Mutating a minibinder against a Tdi1 domain protein

The starting design was a 69-residue minibinder that lay against its target mainly through its first helix and first strand. The target was the T6SS immunity protein Tdi1 domain-containing protein from Sinomonas albida. All structures and binding outcomes here were predicted by computation, and none was checked by experiment.

Target sequence: MKMFGRKRAGIPASLYFLFDGAVPLEDGDGVKVGDAFTHAIGYSALGHVFVVNESSMEFGVYHPFKAASKNYGPFDSVQAFQAAVLEDEGFRVFVLEPDLQAQVVGRLGQLGDGEVFYPVPYPFVGGSGEPQTYDKGKFWTFLQVVDAMQG

Starting design: SKEERKIIKSVLKDLKSYFKEGKILGIKFEKDGDIIYATISVNPKDLEELTEEFKEIFKKYPNVRFKVR

Backbone model:
Amino acid sequence: MKMFGRKRAGIPASLYFLFDGAVPLEDGDGVKVGDAFTHAIGYSALGHVFVVNESSMEFGVYHPFKAASKNYGPFDSVQAFQAAVLEDEGFRVFVLEPDLQAQVVGRLGQLGDGEVFYPVPYPFVGGSGEPQTYDKGKFWTFLQVVDAMQG
Amino acid sequence: SKEERKIIKSVLKDLKSYFKEGKILGIKFEKDGDIIYATISVNPKDLEELTEEFKEIFKKYPNVRFKVR
């Protein structure tokens, strides 16, 4: 019986990406951290930044269009944060938005290395957020642009 | 690189008032070797006017290739 190597209903292409190692946050990266977060550990395909304070092991999610972070508290590892928060069904439905991502992927194709989806215009300048308004581009420059436009 | 982030920051500073006025809808940056490509999205009705208006800003950045769309 060979059913394990065959058709399986599964999660579509990656809803988020984790870096191989934590990346220090520097001036000009566009992340406005509120709880002394020091590193980025990844990002969602829609531009949320996963952040950590490596001293306290507190993890958070930075929302660029709101210029605000939510602190989810301490975790023993990136993998523990991933399992508890990034794979939580509520977080997946309301933050990662797999249906929206699937529609954008259908129009723009899958993200390449270091890429992110974002609407044009941005929500804070009146963008509708509809799937047809989305474009894609490099994640770090996306953050830099959003930071500059809000400040 | 740090040089590229600095250039992008300067371009964005020069264009910020247009974002606040709603004339620029978005900006996209891409790299190809040492060249930075910047695509500025505007309302189609303003395309010719803003392309002309941005020319003085574009002259400041020889390492950046601009497109207005």
């Amino acid at each position: 019986m060979k059913m394990f190597g065959r058709k399986r209903a599964g999660i579509p292409a990656s809803l988020y990406f984790l870096f191989d190692g934590a990346v220090p946050l520097e001036d000009g990266d566009g992340v406005k951290v509120g709880d002394a977060f020091t590193h980025a550990i990844g990002y969602s395909a829609l531009g949320h930044v996963f952040v950590v304070n490596e001293s306290s092991m507190e993890f958070g999610v930075y929302h660029p269009f709101k210029a605000a972070s939510k602190n989810y508290g301490p975790f023993d590892s990136v993998q523990a944060f991933q399992a508890a928060v990034l794979e939580d069904e509520g977080f997946r439905v309301f933050v990662l938005e797999p249906d929206l991502q699937a529609q954008v992927v259908g129009r723009l194709g899958q993200l390449g290395d270091g890429e992110v989806f974002y609407p044009v215009p941005y929500p804070f300048v009146g963008g509708s957020g509809e799937p047809q308004t989305y474009d894609k581009g490099k994640f770090w420059t996306f953050l830099q642009v959003v930071d500059a436009m809000q400040g | 690189s740090k040089e590229e982030r600095k250039i992008i920051k300067s371009v964005l500073k020069d264009l910020k008032s247009y974002f606040k006025e709603g004339k620029i809808l978005g900006i996209k940056f891409e790299k190809d070797g040492d060249i930075i490509y910047a695509t500025i999205s505007v309302n189609p009705k303003d395309l010719e006017e803003l392309t002309e208006e941005f020319k003085e800003i574009f002259k400041k950045y020889p390492n950046v290739r601009f497109k207005v769309r």

On the binder's first helix, Arg5 formed salt bridges with target Glu26 and Asp29, while Ile8, Leu12 and Phe19 covered a target helix bearing Gln144, Val145, Ala148 and Met149. Binder Lys16 hydrogen-bonded to the target backbone at Ala148 and Gly151. On the binder's first strand, Leu25 rested on target Pro121, and Phe29 on target Thr141 and Val145. Binder Lys28 and, from the third strand, Arg69 paired with target Asp135.

Each candidate was made from the best design so far, called the template, and compared with it.

1. The binder was altered by mutating lysine 9 to aspartate and leucine 25 to tyrosine, and its predicted grip on the target tightened greatly. On the first helix, Lys9 had only grazed target Gln144, whereas Asp9 hydrogen-bonded to it, as a carboxylate readily does with an amide. Tyr25 lay on target Pro121 as the leucine had, and binder Arg5 gained contact with target Gly28. The gain could not be assigned to either mutation alone. Both were carried into the new template.

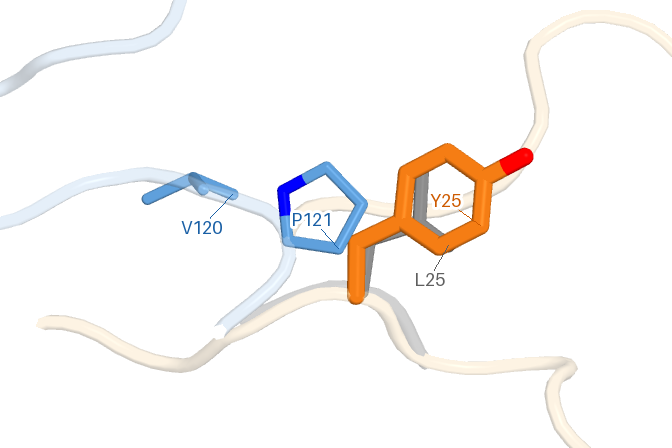
Leucine 25 to tyrosine beside target Val120 and Pro121, with the old side chain in gray, the new one in orange and target residues in blue. Each close-up shows one of several predicted models, with close polar atoms joined by dashes; only those that persist from model to model count as bonds in the text.

2. With phenylalanine 29 mutated to histidine, the computed affinity fell sharply. Phe29 had reached from the first strand to target Val145, and the candidate could not be placed reliably on the target. A smaller, more polar ring probably suited that hydrophobic spot poorly. The template kept Phe29.

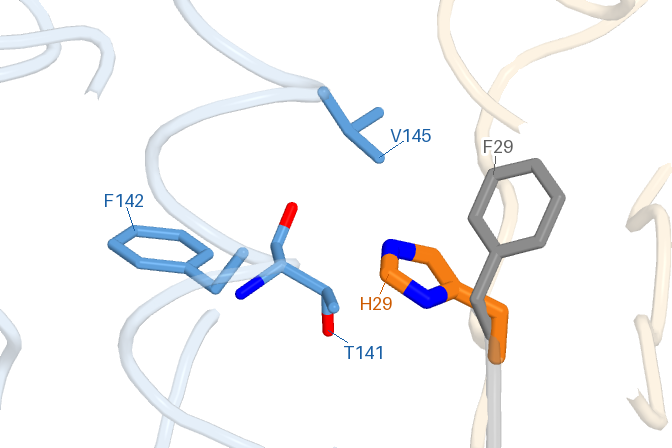
Phenylalanine 29 to histidine, laid onto the earlier design's pose, with target Thr141, Phe142 and Val145.

3. The modelled effect of lysine 16 to methionine together with lysine 28 to arginine was strongly negative. Lys16 had bonded to the backbone of target Ala148 and Gly151, and Lys28 to target Asp135 and the backbone of target Lys136. No trustworthy bound arrangement emerged. A methionine side chain cannot donate such hydrogen bonds, and arginine keeps the charge but changes its shape, so either could have contributed. Both were dropped.

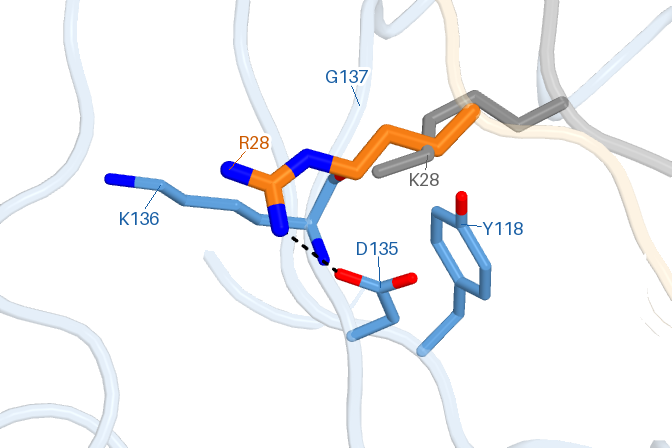
Lysine 28 to arginine, with target Tyr118, Asp135, Lys136 and Gly137.

4. With lysine 28 mutated to aspartate, the binder was expected to bind far less tightly. The salt bridge to target Asp135 and the hydrogen bond to the backbone of target Lys136 disappeared, and Asp28 merely brushed target Tyr118, Gly137 and Lys138. The short acidic side chain presumably lacked the reach and was repelled by the former partner. Lys28 stayed.

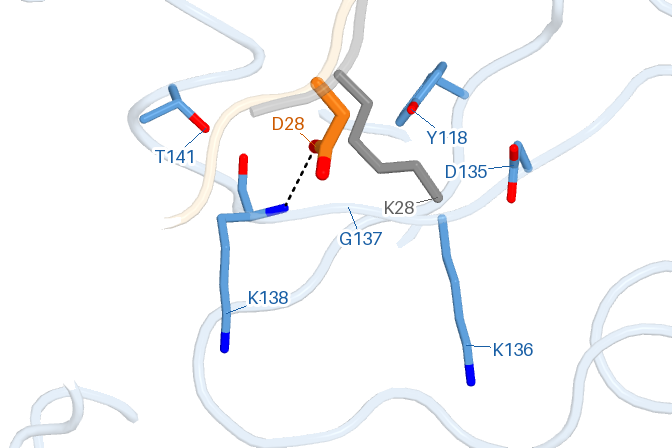
Lysine 28 to aspartate, with target Tyr118, Asp135 through Lys138, and Thr141.

5. The candidate carrying glycine 26 to proline and phenylalanine 29 to leucine was predicted to engage the target much less strongly than the template did. Gly26 had sat at the edge of contact with target Val120 and Tyr122, and Phe29 against target Val145. The new complex was too uncertain to interpret. Proline may have distorted the first strand, or leucine may have covered the valine less well than a ring. Neither was kept.

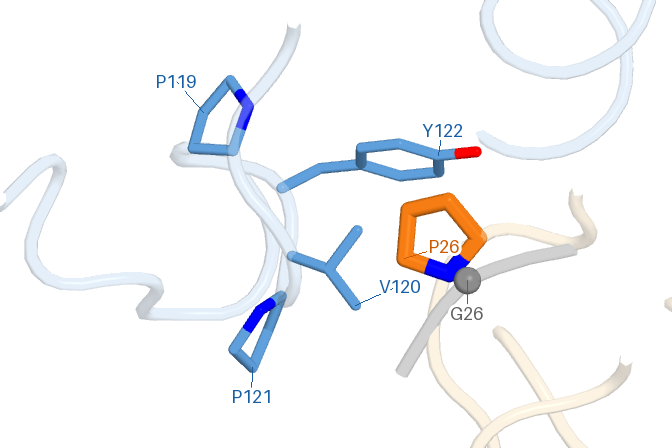
Glycine 26 to proline, laid onto the earlier design's pose, with target Pro119, Val120, Pro121 and Tyr122.

6. When lysine 16 was mutated to histidine, predicted binding went down. His16 only skimmed target Ala148 and Gly151, without the lysine's hydrogen bonds to their backbone. Binder Leu12 also lost contact with target Met149, and binder Phe19 with target Tyr122. Histidine, shorter and mostly uncharged, was probably a poorer partner for the backbone oxygens at the end of the target helix. The template was unchanged.

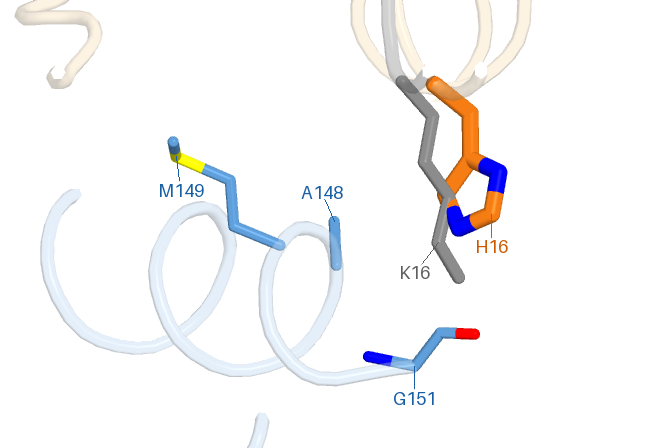
Lysine 16 to histidine, with target Ala148, Met149 and Gly151.

7. The binder was altered by mutating phenylalanine 19 to tryptophan, and its modelled grip loosened greatly. In the template, Phe19 nestled among target Tyr122, Phe124, Val125 and Met149. Trp19 kept these contacts except the one with Phe124. The larger ring may have fitted this hydrophobic patch awkwardly, though so small a change in contacts did not fully explain the drop. Phe19 was retained.

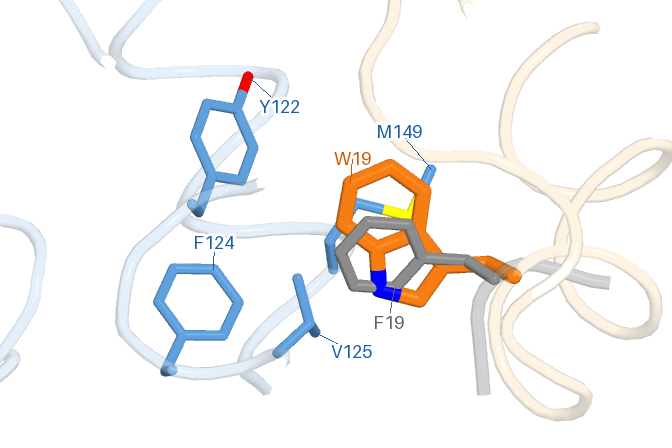
Phenylalanine 19 to tryptophan, with target Tyr122, Phe124, Val125 and Met149.

8. With tyrosine 25 mutated to histidine, the predicted affinity stayed about where it was. His25 lay against target Pro121 just as Tyr25 had. Flat rings often stack well on proline, and this spot seemed to accept the smaller one too. The template kept Tyr25.

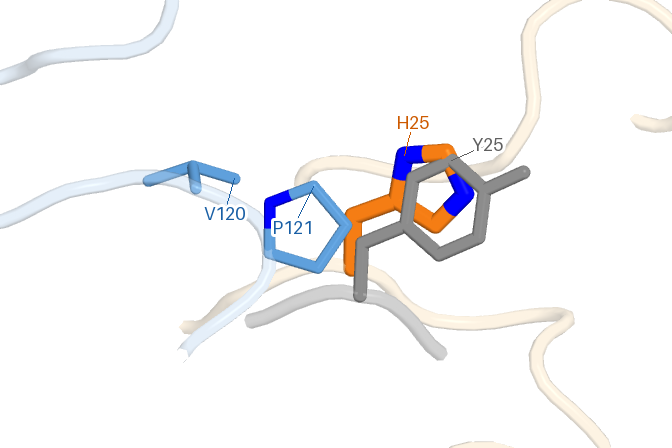
Tyrosine 25 to histidine, with target Val120 and Pro121.

9. The computed effect of lysine 16 to leucine together with tyrosine 25 to glutamate was strongly negative. The candidate had no dependable position on the target. Leucine could not reproduce the lysine's hydrogen bonds to the target backbone, and glutamate put a charge where a ring had covered target Pro121. Either loss might have mattered, and both mutations were discarded.

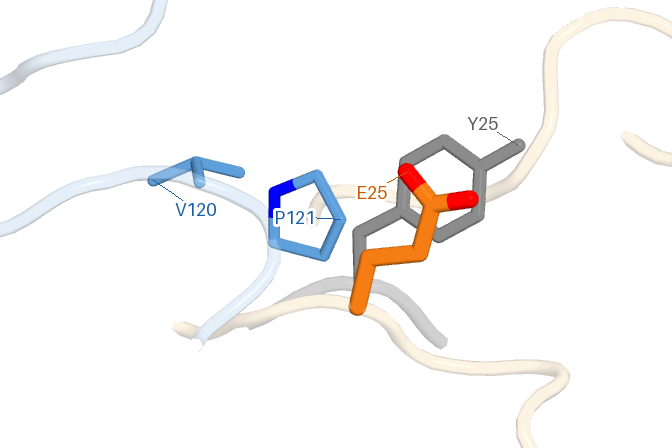
Tyrosine 25 to glutamate, with target Val120 and Pro121.

10. With glutamate 21 mutated to lysine, the binder was expected to bind about as tightly as before. Neither side chain made lasting contact with the target from this spot on the first helix, which probably explained why reversing the charge was tolerated. Hydrogen bonds appeared from the backbone of binder Tyr25 and Ile27 to target Tyr122, but brought no clear advantage. Glu21 remained.

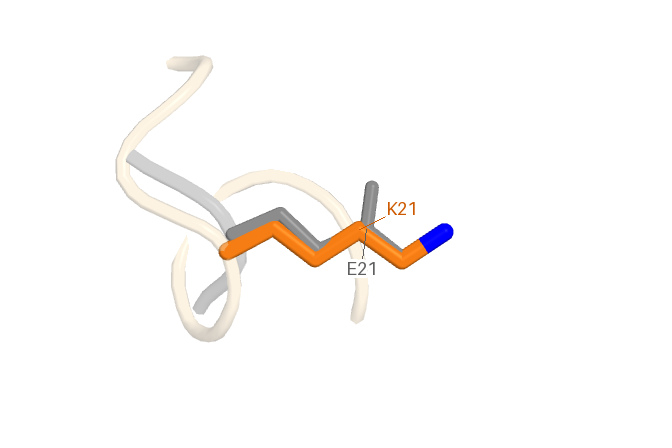
Glutamate 21 to lysine, with no target residue close enough to be drawn.

11. The leucine 12 to asparagine candidate was predicted to engage the target less strongly than the template did. Leu12 had lain across target Gln144, Val145, Ala148 and Met149. Asn12 lost the glutamine and kept the rest, while binder Lys16 gained contact with target Met149. A polar amide was likely a poorer cover for this largely nonpolar surface. The template kept Leu12.

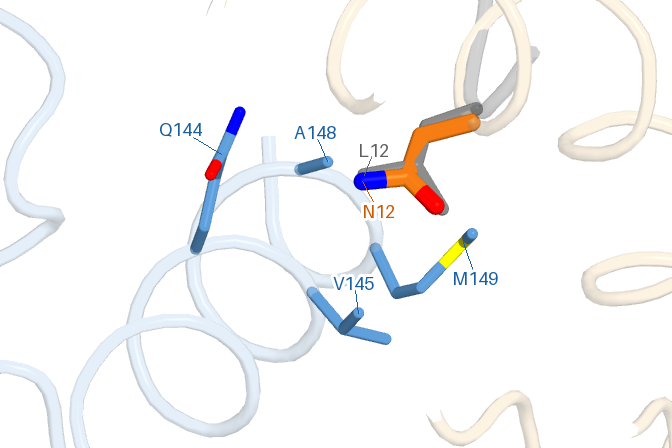
Leucine 12 to asparagine, with target Gln144, Val145, Ala148 and Met149.

12. When aspartate 9 to glutamate and lysine 16 to glutamate were applied together, computed binding went far down. Glu9 only grazed target Gln144, where Asp9 had made a hydrogen bond. Glu16 lost the lysine's backbone bonds and found no stable partner, and binder Phe19 came away from target Val125. An acid seemed ill suited to facing backbone oxygens, but the two mutations' effects could not be separated. Neither was kept.

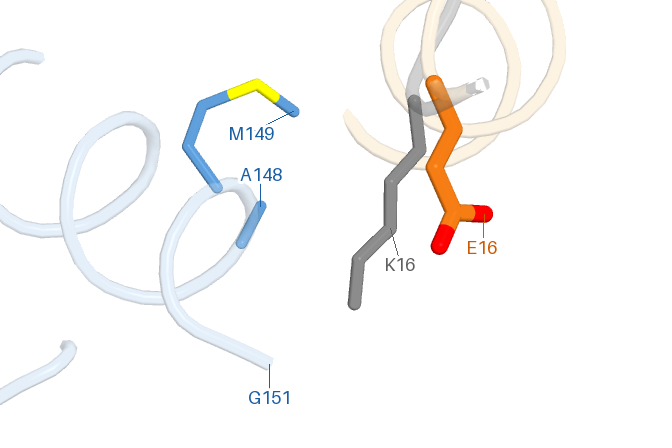
Lysine 16 to glutamate, with target Ala148, Met149 and Gly151.

13. The binder was altered by mutating phenylalanine 58 to alanine, and its predicted grip tightened. This position on the second helix had no persistent contact with the target before or after, so the contacts did not explain the gain. A shift in the binder's own packing was one possibility. Ala58 entered the template.

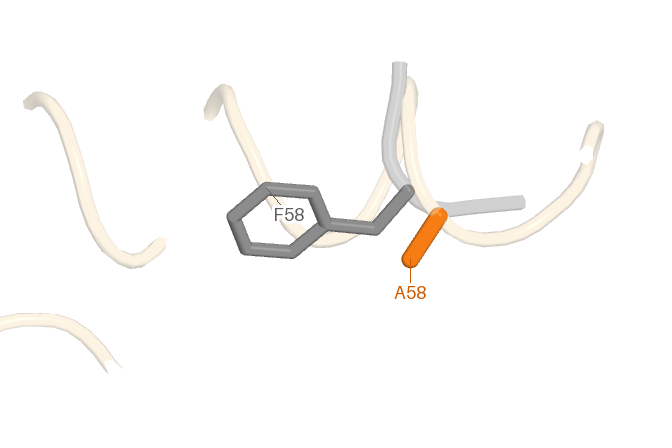
Phenylalanine 58 to alanine, with no target residue near enough to be shown.

14. With isoleucine 27 mutated to leucine, the modelled affinity fell. In the current template, the backbone of Ile27 hydrogen-bonded to target Tyr122. Leu27 lost that bond and leaned on target Val145 instead. Isoleucine branches close to the backbone and favors strands, so it may have held the first strand in a better position. Ile27 stayed.

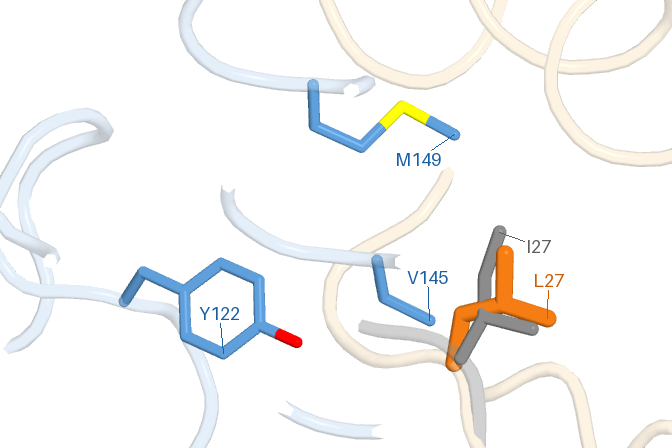
Isoleucine 27 to leucine, with target Tyr122, Val145 and Met149.

15. The predicted effect of glycine 26 to alanine on binding was positive. Gly26 had scarcely reached target Val120 and Tyr122, whereas Ala26 settled against them, and neighboring binder Tyr25 gained a backbone-to-backbone hydrogen bond with target Tyr122. The added methyl group probably filled a small gap and steadied the strand. Ala26 was carried forward.

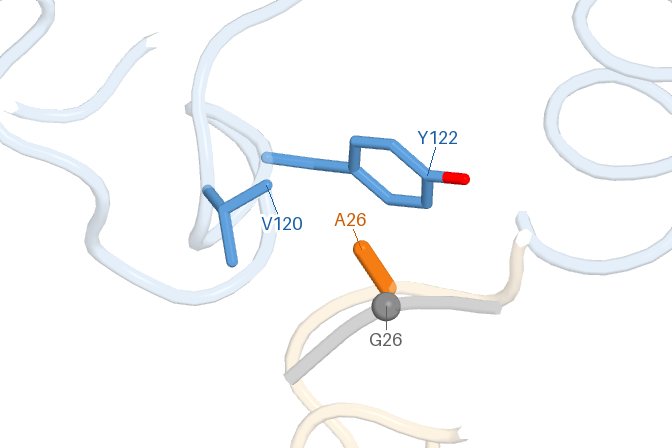
Glycine 26 to alanine, with target Val120 and Tyr122.

16. With lysine 16 mutated to arginine, the binder was expected to bind about as tightly as the template. Arg16 kept the hydrogen bond to the backbone of target Gly151 but lost that to target Ala148. Binder Ile27 gained contact with target Val145, while binder Leu12 parted from target Met149 and binder Phe19 from target Tyr122. Another long, positive hydrogen-bond donor apparently served about equally well. The template kept Lys16.

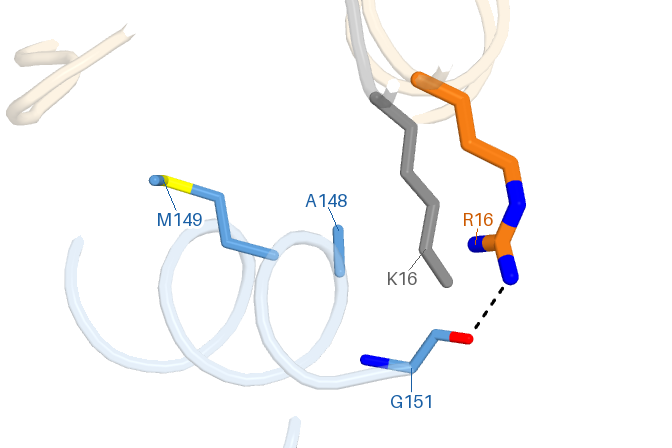
Lysine 16 to arginine, with target Ala148, Met149 and Gly151.

The best design was candidate 15, which combined lysine 9 to aspartate, leucine 25 to tyrosine, glycine 26 to alanine and phenylalanine 58 to alanine. It was predicted to bind far better than the starting design, and its interface was modelled with confidence.

Final design: SKEERKIIDSVLKDLKSYFKEGKIYAIKFEKDGDIIYATISVNPKDLEELTEEFKEIAKKYPNVRFKVR

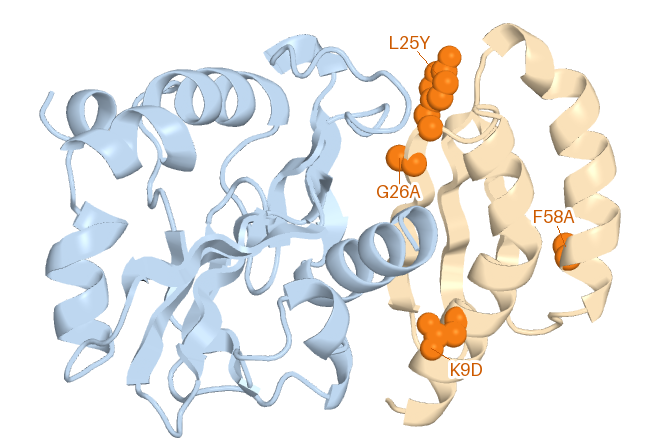
The final complex, with the target in pale blue, the binder in pale orange and the side chains that differ from the start as orange spheres.

Against this target, the predictions favored hydrophobic cover from binder Leu12, Phe19 and Phe29 over target Val145, Ala148, Met149 and Tyr122. Around that center, they favored lysine or arginine at binder position 16 to reach the target backbone near Gly151, and lysine at position 28 opposite target Asp135. On the first strand, they preferred a ring, tyrosine or histidine, at position 25 over target Pro121, alanine at 26 and isoleucine at 27. Binder Asp9 hydrogen-bonded to target Gln144, though its benefit was never separated from that of Tyr25, and Ala58 helped without any steady contact. Binder Arg5, Ile8 and Arg69 also sat in the interface but were never varied.

The predictions argued against histidine at binder position 16 or 29, asparagine at 12, tryptophan at 19, leucine at 27 and aspartate at 28. Methionine, leucine or glutamate at 16, glutamate at 9 or 25, proline at 26, arginine at 28 and leucine at 29 also fared badly, but were tried only in pairs, so the case against each was less certain.